# A minibinder against a DUF6894 family protein

Our target is a DUF6894 family protein from *Microvirga pudoricolor*.

Target sequence: MTWFYFDVRNGIWFAPDTEGSELASLGEAEREAARCAADFEQDLLPEGSTRGVTVEVKNEHYQRMLTVTVTLTVHQVALEPVTLPTSIYRDRARSTRLVADWTSNQIDRAQLLRRAEHCDALAQTEEHERQDQGVSHAPEVRP

Starting binder: NKYRELADYYRREAAENERLVAALKRRIFVEGEDTPANRERLARLMLRQMDLILKEFNSLRKAR

The predicted pose of the binder on its target:
């Protein structure tokens, strides 16, 4: 039996596991994380966007052993391209930092700042995806 | 299963709480109702959201 921690990331939210669980193996932890993540995501996926849940399985030394990510992508057959600007996650990060700035409780403030960092990470991921899809130098003349 | 019912409860509570967060953010940042009371309430709602997410997940784990 070994101790594992199941941290949950859902959209812009991060919920660290403060209790932990004793399981027989990492394989059991993986199966449990996958089962629960799949059940969790299907019940909460918002319409018209890609959302995901990631479960980070960590040992008692807080070393990340594995991650399980479940996503569902809904593509509207849109006549206009929906470019989801990174500003949504950047705006959420900014507002979260403003709330942290107002918060005098140091523990609460630290949790809010970690959430803001998660939002920035999501924004960076979207920026890289947008750059990968949208970075098209006009056909470079090779001949 | 009792733990499945708890997970469903926490899921519903998380959905409602997220709606309250969005509405309060709109009141503070768009409608100009930026008061110390509203600021503190927003911080509490955001922390509650993280707690509800974890409780739902832990309930699902126990529902196996």
């Amino acid at each position: 039996m070994t101790w594992f921690y199941f941290d949950v990331r859902n959209g812009i939210w991060f919920a660290p596991d403060t209790e932990g669980s004793e399981l027989a193996s990492l394989g059991e932890a993986e199966r449990e994380a996958a089962r629960c993540a799949a059940d969790f995501e299907q019940d909460l996926l918002p319409e018209g966007s890609t959302r995901g849940v990631t479960v980070e399985v960590k040992n008692e030394h807080y070393q990340r052993m594995l991650t399980v990510t479940v996503t569902l992508t809904v593509h509207q057959v849109a006549l206009e391209p929906v470019t989801l600007p990174t500003s949504i996650y950047r705006d959420r990060a900014r507002s979260t930092r403003l709330v942290a700035d107002w918060t005098s409780n140091q523990i609460d403030r630290a949790q809010l700042l970690r959430r803001a960092e998660h939002c920035d990470a999501l924004a960076q991921t979207e920026e890289h995806e947008r750059q990968d899809q949208g970075v098209s130098h006009a056909p470079e003349v090779r001949p | 299963n009792k733990y499945r019912e708890l997970a469903d409860y926490y899921r519903r509570e998380a959905a409602e709480n997220e709606r309250l967060v969005a509405a309060l953010k709109r009141r503070i940042f768009v409608e100009g109702e930026d008061t110390p009371a509203n600021r503190e309430r927003l911080a509490r709602l955001m922390l509650r959201q993280m707690d509800l997410i974890l409780k739902e997940f832990n309930s699902l784990r126990k529902a196996r």

Every structure and binding effect here is computed rather than measured.

## The second helix and the target's acidic edge

We begin with Met50→Gln, on the binder's second helix, where the methionine rests against target Phe14. The substitution is computed to be favorable, so it enters our baseline, the best design so far, from which each new variant is made. Glutamine keeps the same partner, and the contacts do not explain the gain.

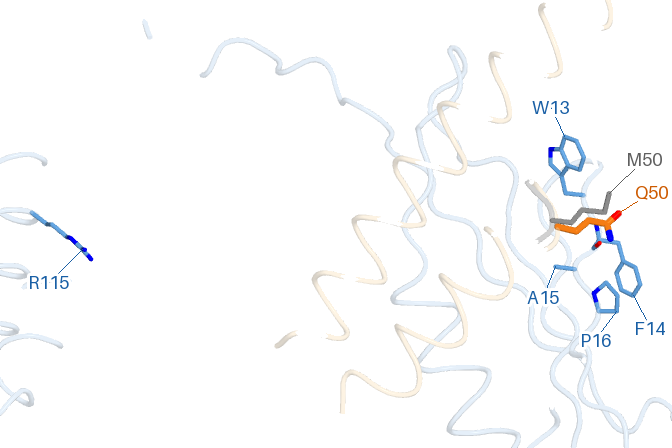
Met50→Gln beside target Trp13, Phe14 and Pro16, with the old side chain gray, the new one orange and target residues blue. Here and below, any dashes link polar atoms that lie close in one sampled model; only those that persist from model to model count as bonds in the text.

Farther along that helix, Glu56→Gln changes a residue lying against target Phe40. This variant comes out ahead in the prediction and becomes the baseline. Gln56 still meets Phe40, while binder Arg4 moves its salt bridge from target Asp39 to Asp43. With so many acids around Phe40, shedding a negative charge probably eases repulsion.

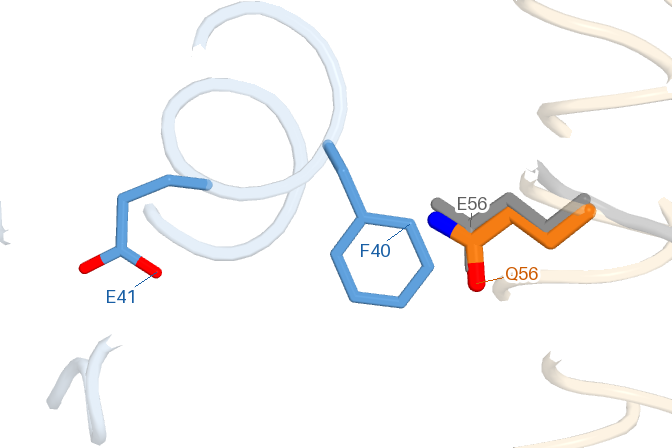
Glu56→Gln with target Phe40 and Glu41.

Now take Leu60→Trp, where the leucine touches target Asp39 and Phe40. It is predicted to be deleterious. Tryptophan keeps both partners and reaches target Asp43, but binder Arg4 loses its salt bridge there, and binder Leu54 leaves target Pro16. The larger ring may disturb its neighbors more than its added contact repays.

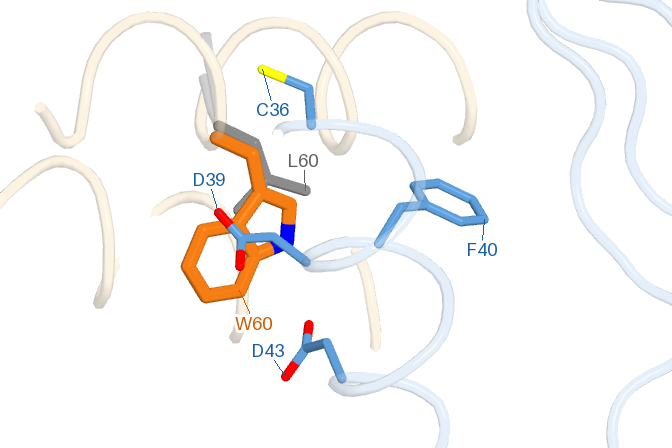
Leu60→Trp among target Cys36, Asp39, Phe40 and Asp43.

Arg11→Tyr + Gln49→Leu changes both helices: Arg11 lies against target Asp43, and Gln49 against target Trp13. The pair is computed to be strongly unfavorable. No reliable bound arrangement emerges, so we have no new contacts to inspect and cannot assign the loss to either substitution.

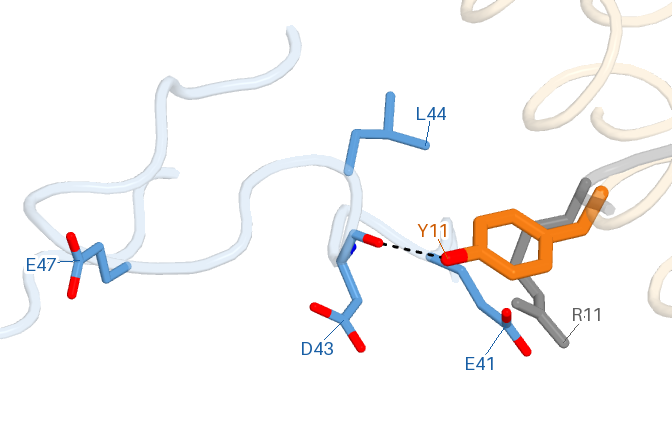
Arg11→Tyr near target Glu41, Asp43, Leu44 and Glu47.

## The hydrophobic patch and its surroundings

Consider Phe57→Tyr. The phenylalanine sits among target Phe6, Val8, Cys36, Phe40 and Val55, a nonpolar patch formed by strands and a helix. The variant comes out behind in the prediction. Tyrosine has the same neighbors, although binder Arg61 loses a backbone hydrogen bond with target Arg35. The likely cost is placing a hydroxyl in surroundings that offer little to replace water.

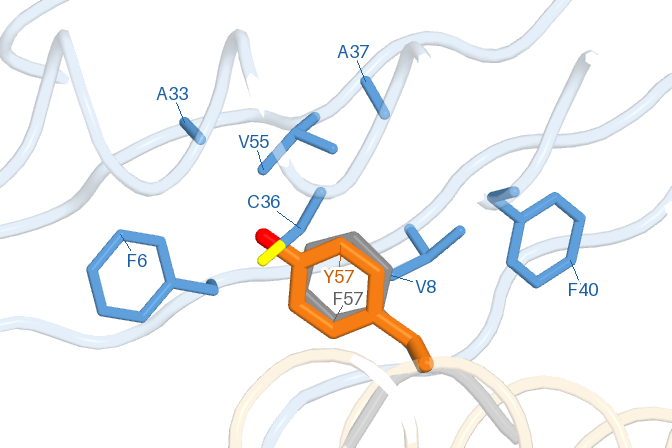
Phe57→Tyr among target Phe6, Val8, Cys36, Phe40 and Val55.

In Leu54→Met + Asn58→Gln, the leucine starts against target Pro16 and Asp17, while the asparagine only grazes target Glu19. Together they are predicted to be beneficial, and both join the baseline. Met54 now contacts target Val8, Ala15 and Asp17, and Gln58 brushes Asp17. Flexible methionine may reach the nonpolar patch more easily, but we cannot separate the two contributions.

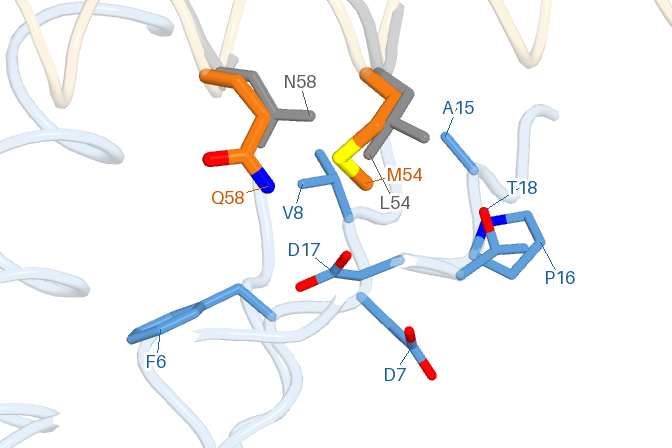
Leu54→Met + Asn58→Gln with target Val8, Ala15, Pro16 and Asp17.

Leu47→Glu alters a second-helix position with no lasting target contact in the baseline. It is predicted to be neutral, and we keep leucine. Glutamate finds no steady partner either, which presumably explains why the charge is tolerated.

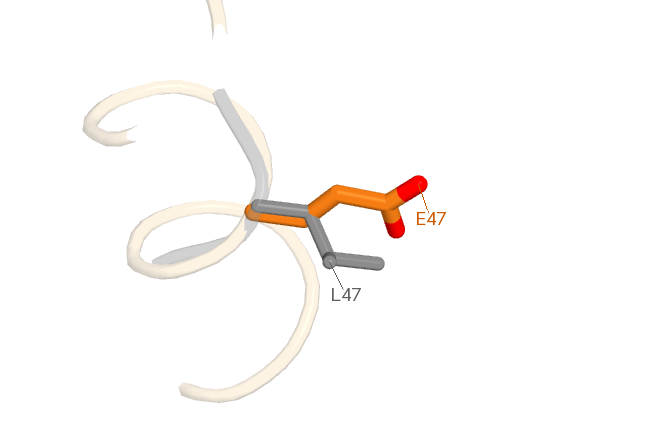
Leu47→Glu, with no target residue close enough to be drawn.

## Around target Trp13

What about Gln49→Glu, which puts a charge on a side chain lying against target Trp13? This variant comes out far behind in the prediction. Its placement on the target becomes uncertain. Since the two side chains are nearly the same shape, we can infer that the neutral amide matters beside the indole ring.

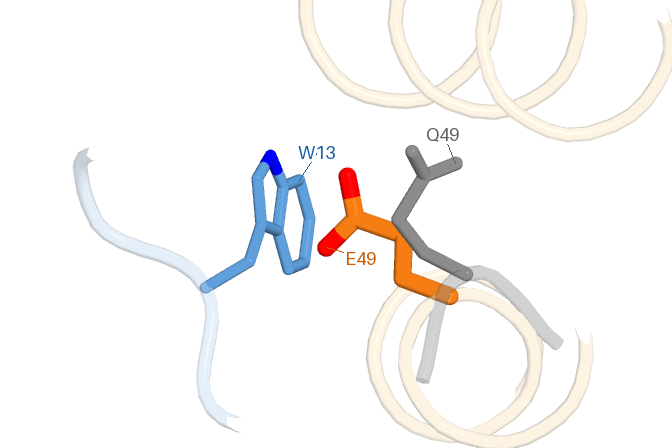
Gln49→Glu beside target Trp13, with the variant laid onto the earlier design's pose.

Gln49→Arg brings the opposite charge to that same Trp13 contact. It is computed to be strongly unfavorable. Arginine still touches the ring, but binder Glu18 loses its hydrogen bond and packing with Trp13, along with its salt bridge to target Arg51. Glutamine seems to fit here without upsetting that neighboring network.

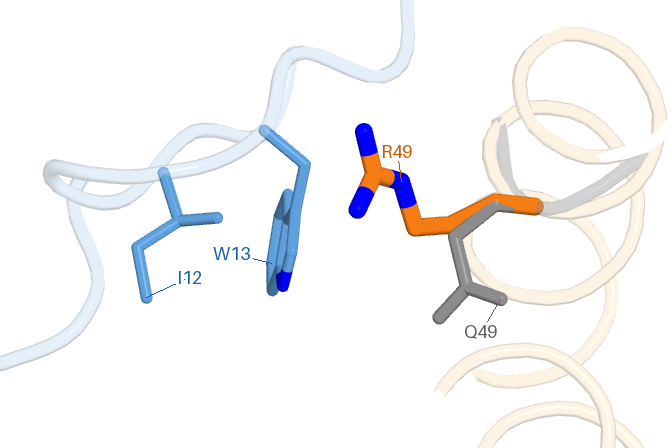
Gln49→Arg with target Ile12 and Trp13.

On the first helix, Glu18→Gln changes the very residue that links target Trp13 and Arg51. The substitution is predicted to be deleterious. Gln18 makes only glancing contact with either. An amide cannot form the salt bridge, which probably also holds the side chain in place for its hydrogen bond. Notice that the same chemical change helps at position 56, where the neighbors are acidic.

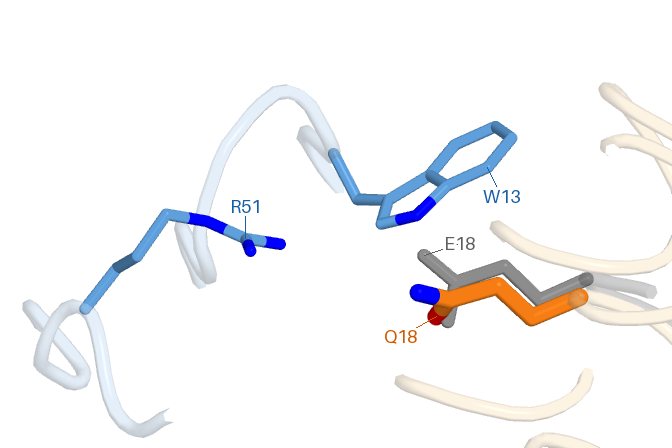
Glu18→Gln with target Trp13 and Arg51.

## The rim of the interface

Lys25→Met replaces a first-helix lysine that just brushes target Ile12. The variant comes out level in the prediction, and the baseline stays. Methionine makes no persistent contact, suggesting that this position contributes little.

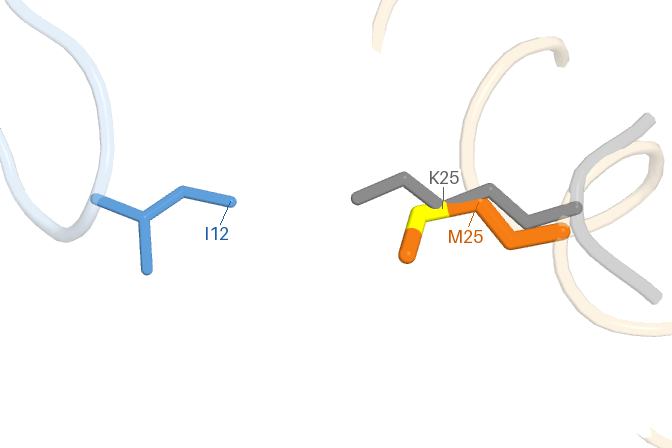
Lys25→Met near target Ile12.

With Gln58→Phe, we change a residue in light contact with target Asp17. The result is computed to be unfavorable. Phenylalanine only skims target Glu19, so its nonpolar ring is probably left exposed beside an acidic loop.

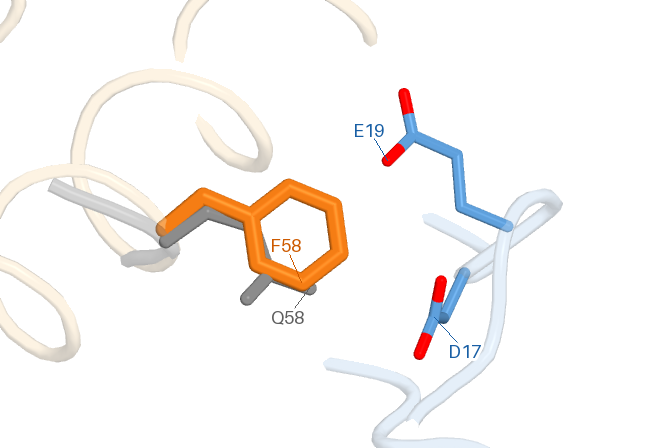
Gln58→Phe near target Asp17 and Glu19.

Ala22→Glu adds a charge on the first helix, where alanine has no regular partner on the target. It is predicted to be neutral and is not carried forward. Glutamate also stays out of steady contact, presumably facing solvent.

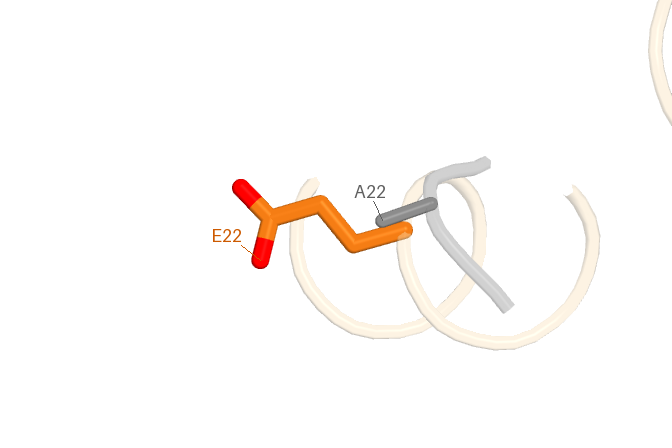
Ala22→Glu, with no target residue near enough to be shown.

## Between target Trp13 and Phe40

Now look at Ile53→Trp. The isoleucine nestles among target Val8, Trp13, Ala15 and Phe40, in the middle of the site. This substitution is predicted to be severely deleterious. The complex can no longer be modelled with confidence, plausibly because an indole is too large for a space that isoleucine already fills.

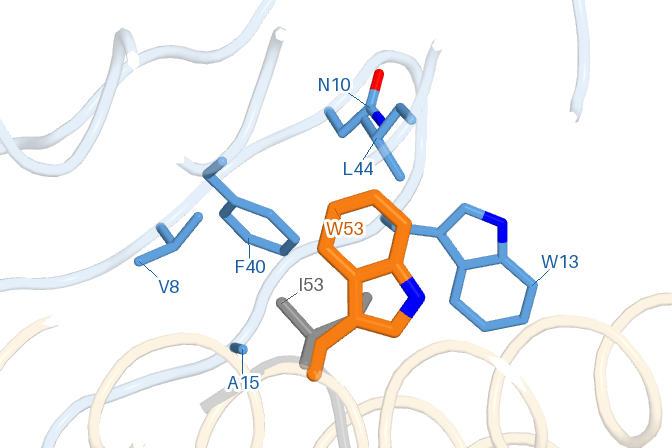
Ile53→Trp among target Val8, Trp13, Ala15 and Phe40.

Met54→Leu + Leu60→Lys replaces the methionine touching target Val8, Ala15 and Asp17, and the leucine touching target Asp39 and Phe40. In the prediction, the pair falls far behind. Leu54 only grazes the target loop, while Lys60 leaves Phe40 and takes over the salt bridge to target Asp43 from binder Arg4. New polar links, including one between binder Lys62 and target Glu19, apparently cannot make up for lost packing. We cannot say which substitution costs more.

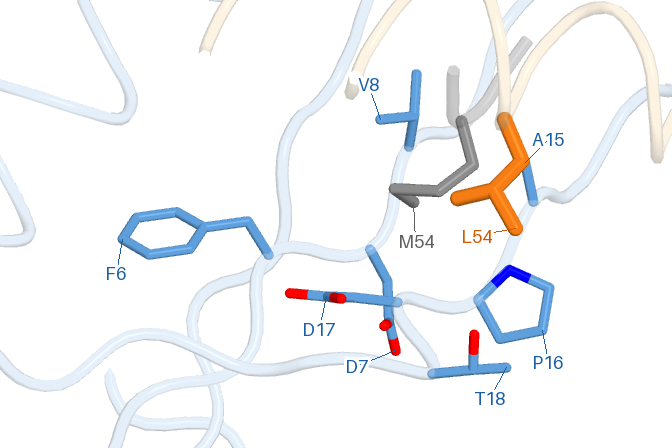
Met54→Leu with target Val8, Ala15, Pro16 and Asp17.

In Lys25→Met + Gln56→Arg, the lysine lightly touches target Ile12 and the glutamine leans on target Phe40. The combination is computed to be neutral, leaving the baseline unchanged. Met25 has no stable partner, while Arg56 stays against Phe40 and adds a hydrogen bond to its backbone. That gain may be offset nearby, as binder Arg11 leaves target Asp43 and binder Arg4 switches to target Asp39.

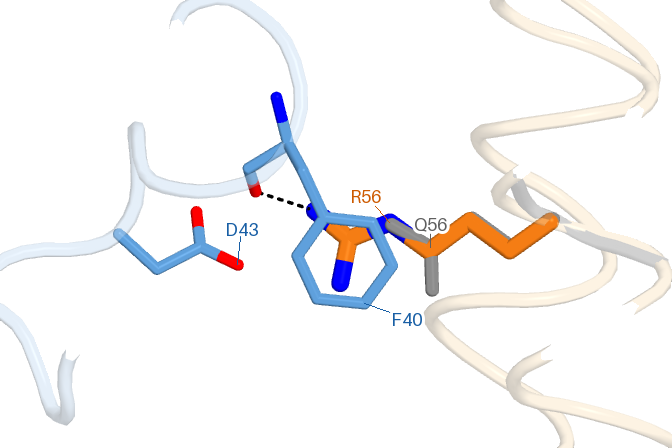
Gln56→Arg with target Phe40 and Asp43.

Val21→Pro changes a first-helix residue resting on target Trp13. This one comes out behind in the prediction. Proline keeps the contact, but the hydrogen bond from binder Glu18 to Trp13 disappears. Proline lacks the backbone NH that a helix uses, so local distortion is a likely cause.

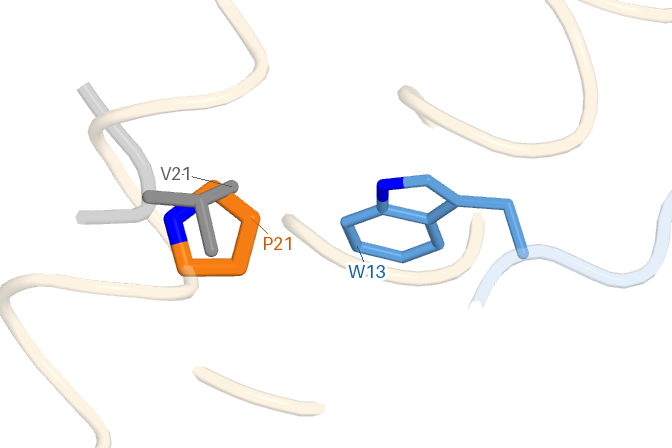
Val21→Pro beside target Trp13.

## Around target Phe6 and Cys36

Arg61→His changes a second-helix residue with several roles. The arginine lies along target Phe6, Glu32 and Cys36, forms a salt bridge with Glu32, and makes a hydrogen bond to target Ser21 and a backbone one with target Arg35. The substitution is computed to be strongly unfavorable. Histidine still hydrogen-bonds with Ser21, Glu32 and Arg35, but loses the salt bridge and the contacts with Phe6 and Cys36. Its short, rigid side chain probably cannot cover that nonpolar surface.

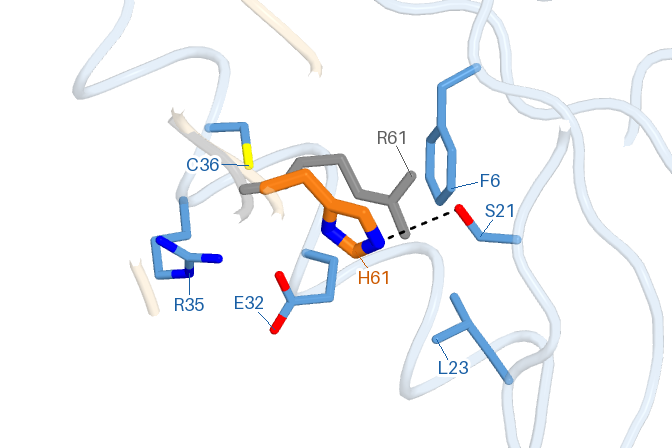
Arg61→His among target Phe6, Ser21, Glu32, Arg35 and Cys36.

Arg61→Met replaces the same arginine, with its mix of polar and nonpolar contacts. It is predicted to be neutral, so arginine stays. Methionine gives up Ser21 and Glu32 but retains Phe6, Cys36 and the backbone hydrogen bond, while binder Arg64 picks up a salt bridge to target Glu32. Set beside histidine, this suggests that nonpolar reach matters more here than charge, though Arg64 may be compensating.

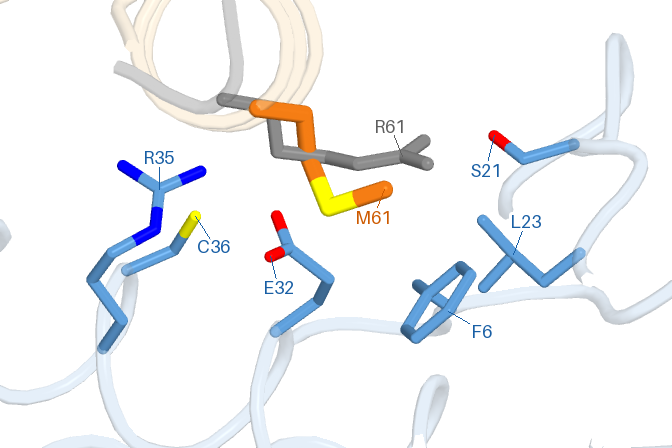
Arg61→Met among target Phe6, Ser21, Glu32, Arg35 and Cys36.

## The whole interface

The best design carries Met50→Gln + Leu54→Met + Glu56→Gln + Asn58→Gln. It comes out far ahead of the start in the prediction, with a confidently modelled interface.

Final binder: NKYRELADYYRREAAENERLVAALKRRIFVEGEDTPANRERLARLMLRQQDLIMKQFQSLRKAR

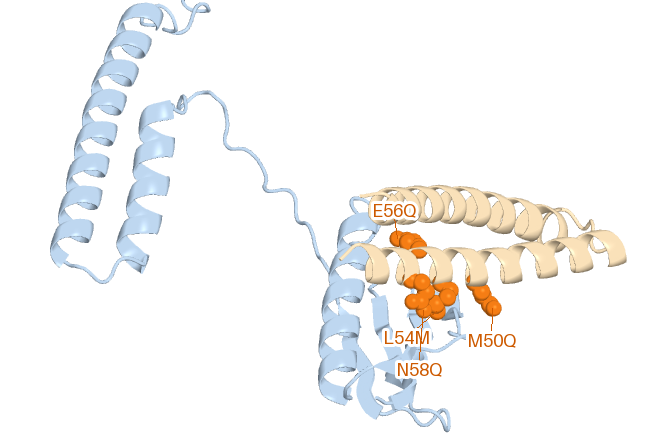
The final complex, with the target pale blue, the binder pale orange and side chains that differ from the start as orange spheres.

So what does this target want? The predictions favor a nonpolar face on the binder's second helix: Ile53 between target Trp13 and Phe40, Phe57 in the hydrophobic patch, and Leu60 against Phe40. Methionine at 54 and glutamine at 58 are favored as a pair. Position 61 appears to need a long, flexible side chain, arginine or methionine, that reaches target Phe6 and Cys36.

Around target Trp13, the predictions favor the binder's neutral Gln49, its Val21, and a charged Glu18 that also engages target Arg51. Glutamine is preferred to methionine at binder position 50, and to glutamate at 56, beside the target's acidic helix. Binder positions 22, 25 and 47 tolerate the substitutions tried.

The predictions argue against tryptophan at binder positions 53 or 60, a hydroxyl at 57, phenylalanine at 58, histidine at 61, either charge at 49, and proline at 21. They also suggest caution about trading nonpolar packing for extra polar contacts.